Scientist: The target is a DUF433 domain-containing protein from Protofrankia, possibly a single domain of it: MRFTRITVNPAQMGGVPCPRGLRIPVATVVGTIADRMAVGEITSELPELTAEDVREALLFAAEAVREQQLPLLAGA

The starting binder is this nanobody: DVQLVESGGGLVQPGGSLRLSCAASGRPVSSINVGWFRQAPGKAREFVVAILKTGTTLDAVSLEGRFTISRDNAKNTVYLQINSLRPEDTAVYYCASSRIPIYPGQVNESLFRYWGQGTLVTVSS

Co-folded model of the target and the binder:
Amino acid sequence: MRFTRITVNPAQMGGVPCPRGLRIPVATVVGTIADRMAVGEITSELPELTAEDVREALLFAAEAVREQQLPLLAGA
Amino acid sequence: DVQLVESGGGLVQPGGSLRLSCAASGRPVSSINVGWFRQAPGKAREFVVAILKTGTTLDAVSLEGRFTISRDNAKNTVYLQINSLRPEDTAVYYCASSRIPIYPGQVNESLFRYWGQGTLVTVSS
Repeated sequence: MRFTRITVNPAQMGGVPCPRGLRIPVATVVGTIADRMAVGEITSELPELTAEDVREALLFAAEAVREQQLPLLAGA
Repeated sequence: DVQLVESGGGLVQPGGSLRLSCAASGRPVSSINVGWFRQAPGKAREFVVAILKTGTTLDAVSLEGRFTISRDNAKNTVYLQINSLRPEDTAVYYCASSRIPIYPGQVNESLFRYWGQGTLVTVSS
């Protein structure tokens, strides 16, 4: 992987990507940003994370979305 | 910034029921996720059930639906109803809270910031 802080371990949480082997999924970190939490609030709630972990998690998620085709839901 | 106090633990017979309470202060329970964890003697702490700020509940599949969580916003309290009690349910039960998003299948103690002191439940024949 190009992302030095993101780990994938099949024995941890079913192999979802996590920063530095922490039991905090990348998807959770993305969700905190989507909830409009400031980085300082995120690191206060998850004291094991750093601002760099948050940044790299977002970059990882962006790359994953760019490489994957998601089905579009039919609109009404 | 959240304080949690568990109560309601005690000695119960197998097959019985018990209701635990988690009184919260500092934030409304409607604005946070609240979860119950337990730790049996000599074992790692494990997830039991949670109620998310949205009202959605998440539970550990291995507990076969015997644990029901509810929330009373007026009393700022979360309840854990434990039914069909078994000796293996003997543990210290902890209430914990979190402000971050929590998804099914990804619940673990690292996602919870504030913890109560625990309340002991003993199930004996």

How does it sit on the target?

Colleague: It docks through CDR3, numbered here sequentially rather than by an antibody scheme. Binder R99 forms salt bridges with the target's helical E41 and E45, while I100 and P101 lie around target T32. Binder Q106, N108 and L111 meet target loop residues M13, R23, I24 and P25, and R113 hydrogen-bonds to the backbone of target S44. All structures, and all verdicts on binding, are computed rather than measured.

Scientist: What does Y103E+N108Q do to the binder?

Colleague: Predicted binding is weaker, so the start remains the running best. Y103 only grazes target A27, T28 and G31, and glutamate finds no lasting partner. The longer Q108 reaches target M13 and hydrogen-bonds to R23, but the bond to R23's backbone passes to binder S110. Binder R99 also loses its salt bridge to E45. Either substitution could be responsible.

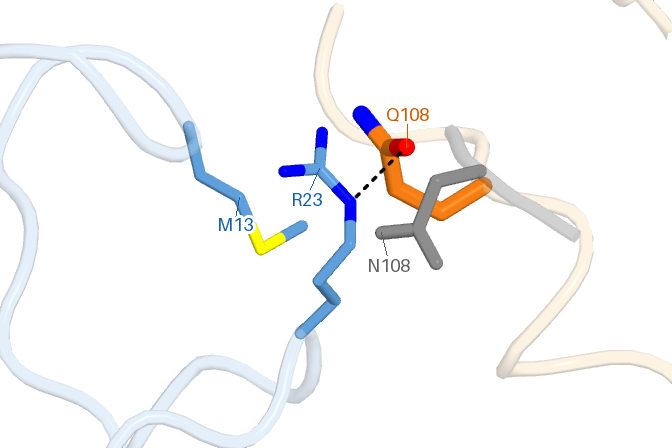
N108Q beside target M13 and R23, with the old side chain gray, the new one orange and target residues blue. Each close-up shows one of several predicted models, with close polar atoms joined by dashes; some don't hold up in repeat predictions, and the text doesn't count them.

Scientist: And N108D+L111F?

Colleague: That variant underperforms the start in silico. D108 trades the hydrogen bond to target R23's backbone for a salt bridge, and F111 spreads beyond target I24 onto M13, R23 and P25. These additions look favorable, so the contacts don't readily explain the decline.

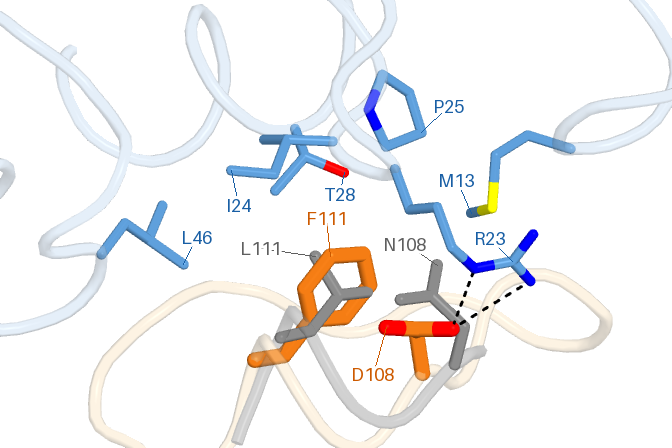
N108D+L111F with target M13, R23, I24 and P25.

Scientist: What about I100V?

Colleague: It is predicted to boost binding and becomes the running best. Valine, one carbon smaller, keeps target T32 and L46, leaves M37 and E45, and picks up T28. Binder P101 gains a backbone hydrogen bond to T28, and Y103 settles against target A27. Perhaps the smaller side chain lets the loop sit closer to this helix.

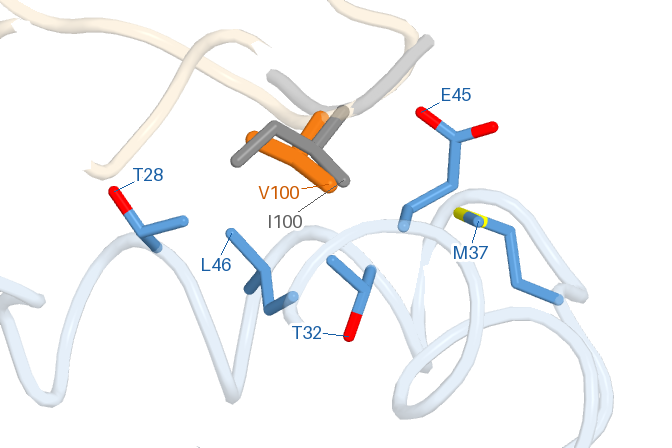
I100V among target T28, T32, M37, E45 and L46.

Scientist: Building on that, S98P+V100S?

Colleague: Predicted binding is far weaker, and the binder can't be placed reliably. S98 only brushes target E45, but proline restricts the backbone, while serine removes the nonpolar surface V100 offers target T28, T32 and L46. Either might unseat the loop.

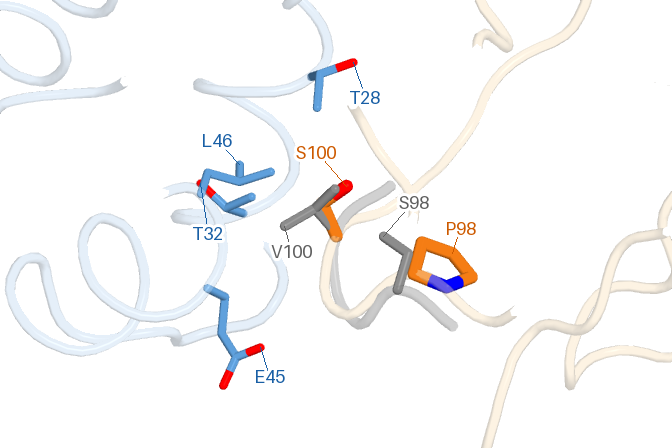
S98P+V100S with target T28, T32, E45 and L46.

Scientist: How does R99K fare?

Colleague: It is level with the running best in silico. Lysine keeps the salt bridges to target E41 and E45, and losing the backbone hydrogen bond to E45 has no evident cost. Arginine stays.

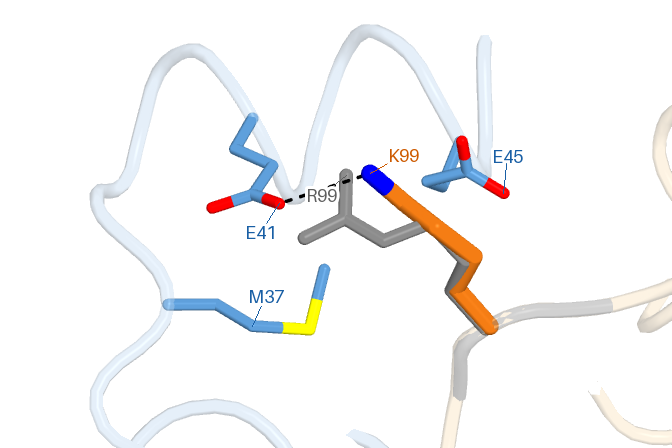
R99K near target M37, E41 and E45.

Scientist: And P101S?

Colleague: Predicted binding hardly moves, so proline remains. Proline rests on target G31 and T32; serine hydrogen-bonds to both and keeps the backbone bond to T28. New hydrogen bonds often just replace those made with water, which may be happening here.

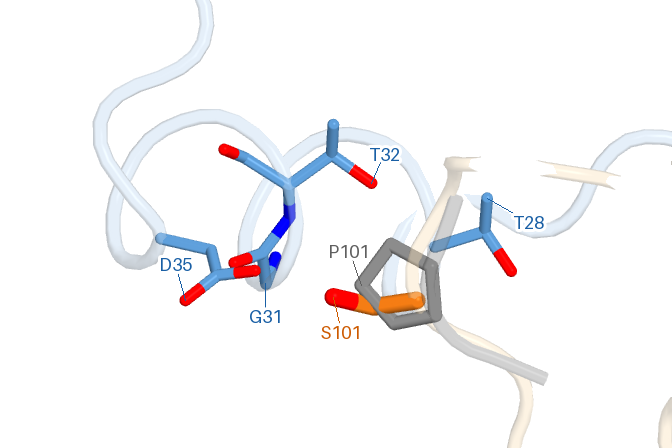
P101S with target T28, G31, T32 and D35.

Scientist: What comes of P101V+E109D?

Colleague: It is a better predicted binder, and both substitutions carry forward. Valine, which has the backbone NH that proline lacks, adds a backbone hydrogen bond to target T32 and packing against D35. Where E109 has no stable partner, the shorter aspartate forms a salt bridge with target R23. Binder S110 also gains a hydrogen bond to R23, and R99 reaches target M37. Neither substitution can take sole credit.

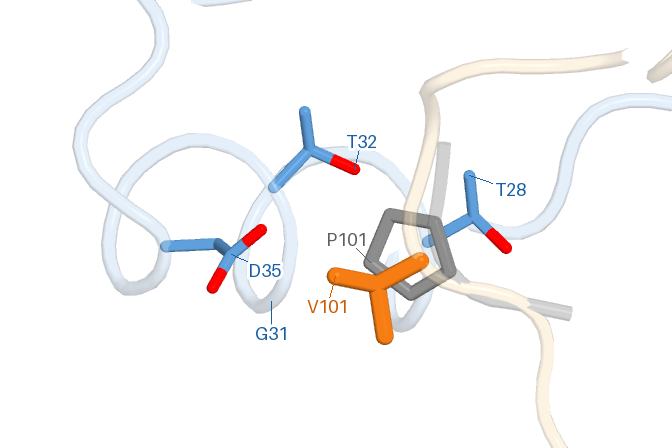
P101V alongside target T28, G31, T32 and D35.

Scientist: How about S98G+L111M?

Colleague: The pair is predicted to diminish binding and is dropped. Position 98 still skims target E45, but methionine holds only P25 where leucine also covers I24, and binder R99 loses its E45 salt bridge. Both new residues are more flexible, which could loosen the loop.

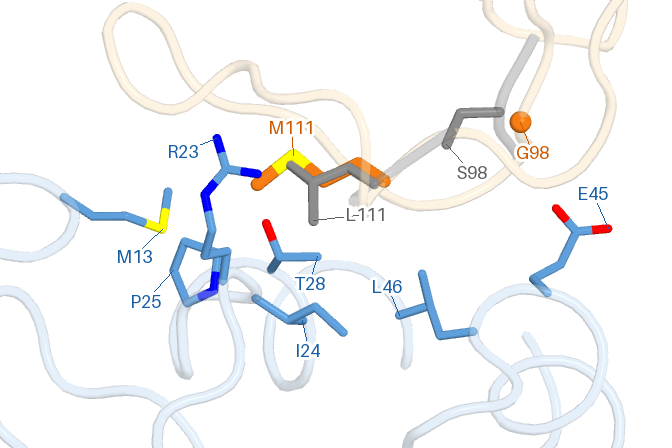
S98G+L111M with target I24, P25, E45 and nearby residues.

Scientist: What does Q106L do?

Colleague: Predicted binding is essentially unchanged. Glutamine lies against target P25, and leucine adds M13 and V16. A nonpolar side chain suits that patch chemically, yet the wider contact brings no advantage, so glutamine stays.

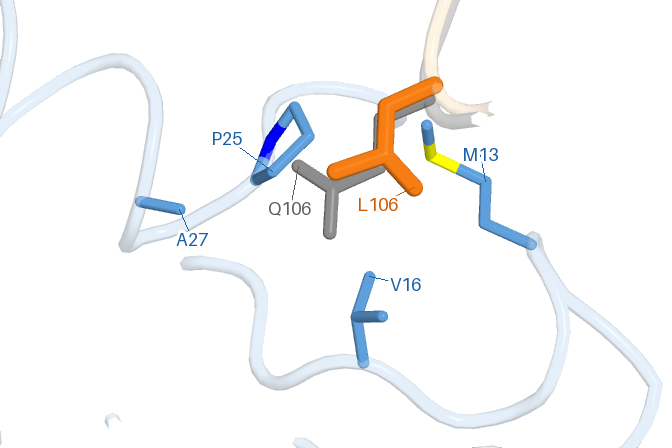
Q106L near target M13, V16, P25 and A27.

Scientist: And Y103F+S110A?

Colleague: It ties in silico and isn't adopted. Each substitution removes a hydroxyl. The ring at 103 still meets target A27, and alanine still touches target R23, giving up serine's hydrogen bond while binder N108 gains one to that arginine. Both hydroxyls appear dispensable.

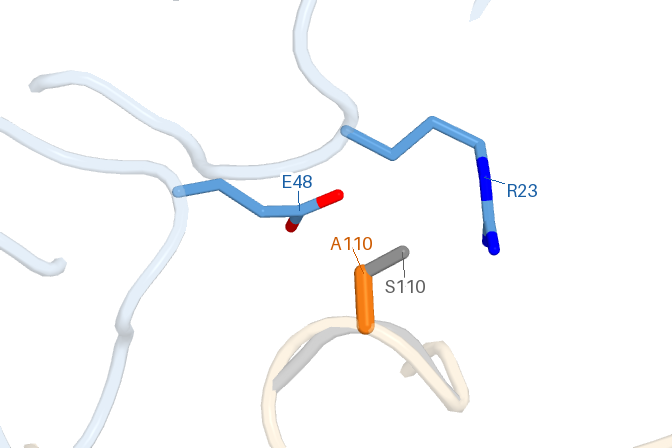
S110A with target R23 and E48.

Scientist: What about K53R, in CDR2?

Colleague: Predicted binding holds steady, and lysine is retained. Either residue forms a salt bridge with D35 on the target helix, so the shape of the positive group seems to matter little.

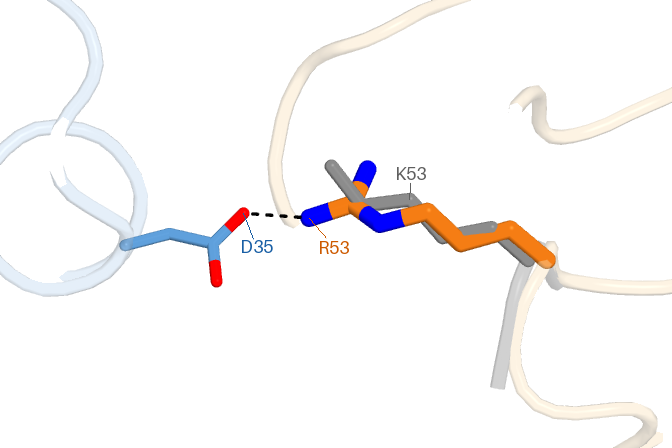
K53R beside target D35.

Scientist: And S110R?

Colleague: It performs much like the running best in silico, so serine stays. Arginine gives up the hydrogen bond to target R23 and forms a salt bridge with target E48, but it also puts positive charge beside R23. Attraction and repulsion may cancel.

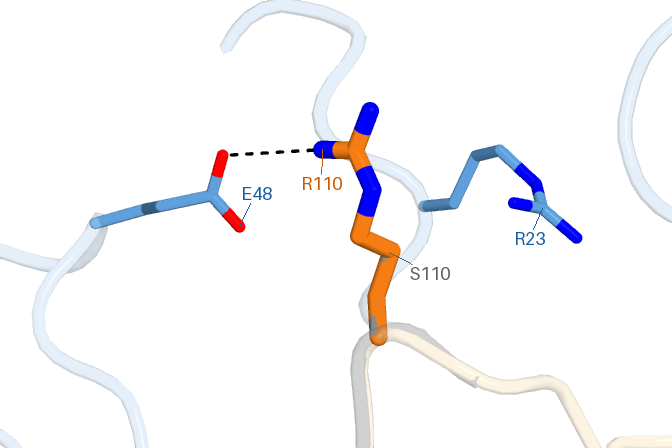
S110R near target R23 and E48.

Scientist: What happens with S98D+S110R?

Colleague: This is a poorer predicted binder and is set aside. R110 again pairs with target E48, and since that substitution alone is neutral, suspicion falls on S98D, at least in this combination. Like serine, aspartate scarcely touches target E45, but its negative charge may be unwelcome near that glutamate.

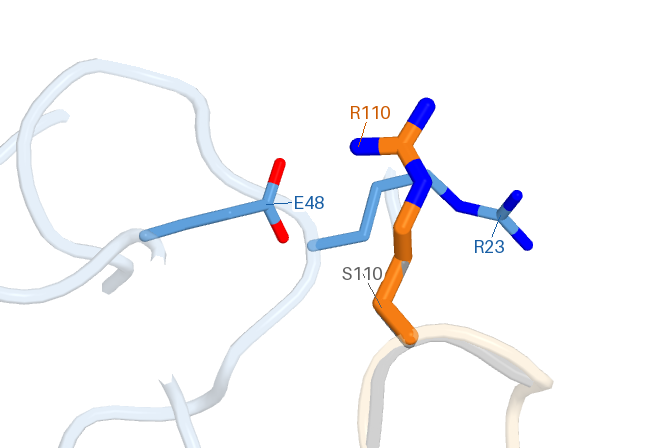
S110R, from S98D+S110R, with target R23 and E48.

Scientist: How does S110T+L111F compare?

Colleague: It underperforms by a wide margin in silico. Phenylalanine keeps target P25 but loses I24. Threonine bonds to target R23's backbone, while binder N108 loses its own bond there and D109 loses its salt bridge. Added bulk may disturb the fit against this target loop. Both variants containing F111 decline, though neither isolates it.

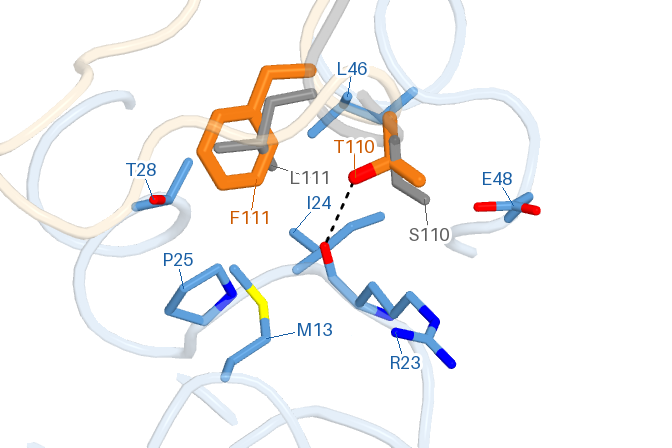
S110T+L111F with target R23, I24, P25 and nearby residues.

Scientist: And V101L+D109Q?

Colleague: Predicted binding is much weaker, so V101 and D109 stay. Leucine keeps target T28 and G31 but loses T32 and D35, and neutral glutamine cannot sustain the salt bridge to target R23. Binder R99, S110 and L111 also lose their E45 salt bridge, R23 hydrogen bond and P25 contact, respectively. Extra bulk, lost charge or both may shift the whole loop.

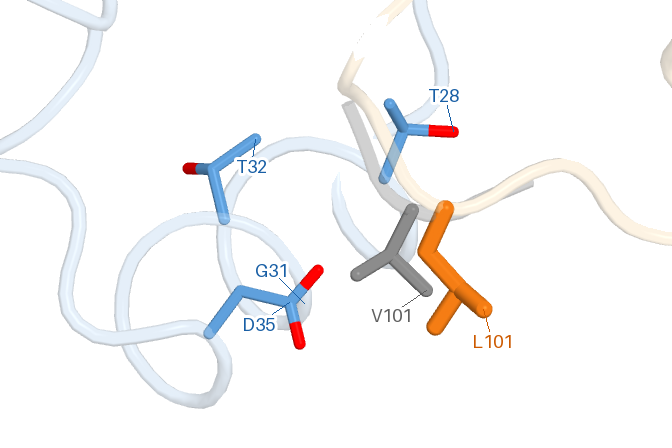
V101L with target T28, G31, T32 and D35.

Scientist: What about R99M+N108Y?

Colleague: There is no appreciable change in predicted binding, and neither is kept. Methionine forfeits the salt bridges but preserves packing against target M37 and E45 and the backbone bond to E45. Tyrosine leaves target R23 for M13 and P25, while binder S110 takes over the bond to R23's backbone. New packing may compensate, or the lost polar contacts may matter less than they appear to.

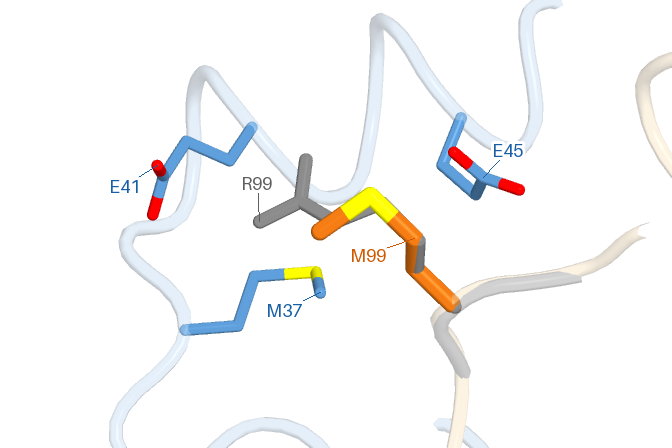
R99M beside target M37, E41 and E45.

Scientist: And N108S+S110A?

Colleague: It outperforms the running best in silico and takes its place. The smaller S108 keeps asparagine's packing and hydrogen bond at target R23 and adds M13. Alanine rests against R23 without serine's hydrogen bond. S110A is neutral alongside Y103F, which hints at N108S or the combination, but no variant separates them.

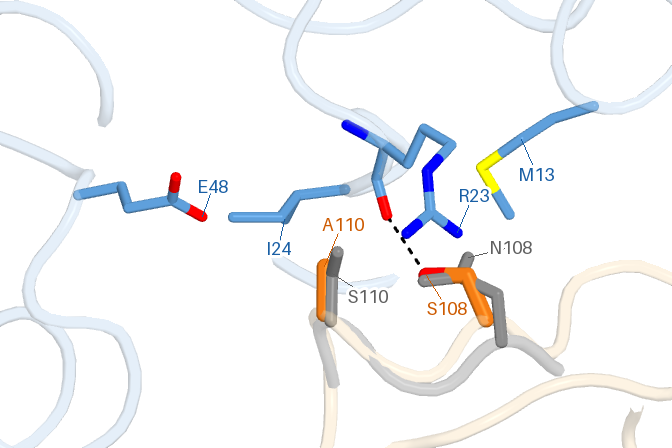
N108S+S110A with target M13, R23, I24 and E48.

Scientist: What does K53R+Y103F do?

Colleague: Predicted binding stays about the same, and neither is adopted. These conservative substitutions preserve the salt bridge to target D35 and the ring's contact with target A27.

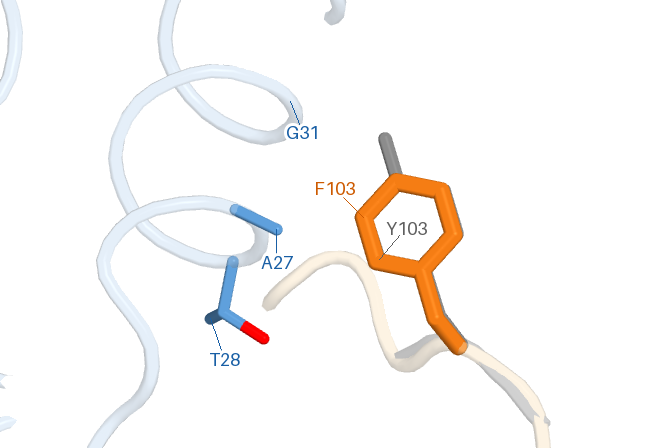
Y103F near target A27, T28 and G31.

Scientist: Which design is best overall?

Colleague: The one carrying I100V+P101V+N108S+E109D+S110A. Its predicted binding is far stronger than the start's, with a confidently modelled interface: DVQLVESGGGLVQPGGSLRLSCAASGRPVSSINVGWFRQAPGKAREFVVAILKTGTTLDAVSLEGRFTISRDNAKNTVYLQINSLRPEDTAVYYCASSRVVIYPGQVSDALFRYWGQGTLVTVSS

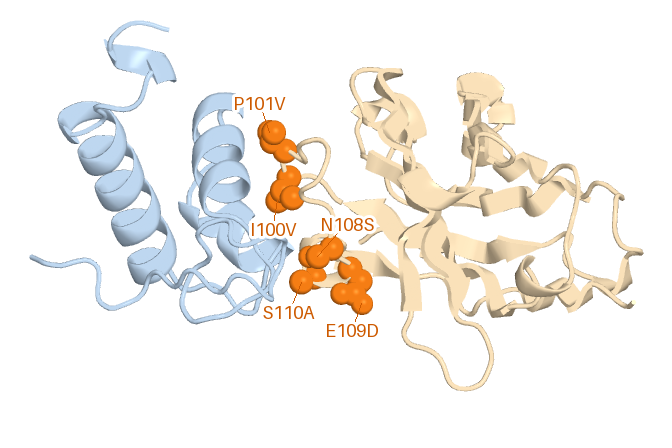
The final complex, with the target pale blue, the binder pale orange and side chains that differ from the start as orange spheres.

Scientist: So what does this target want from a binder?

Colleague: The predictions favor compact CDR3 side chains in two places. Against the target helix bearing T28, G31 and T32, they favor valines at binder 100 and 101, combining nonpolar packing with backbone hydrogen bonds. Along the target loop from R23 to P25, they favor serine at 108 with alanine at 110, aspartate at 109 to pair with R23, and leucine at 111 over I24 and P25.

Binder K53 and R99 face the target's acidic D35, E41 and E45, and either lysine or arginine serves, though the charge at 99 is dispensable in one combination. Position 103 accepts tyrosine or phenylalanine, and 106 glutamine or leucine.

The predictions argue against replacing binder S98 or L111, and against serine at 100, leucine at 101 or glutamine at 109. Glutamate at 103 and glutamine or aspartate at 108 are also suspect, although all these warnings come from paired substitutions. Extra contacts alone are an unreliable guide to stronger predicted binding.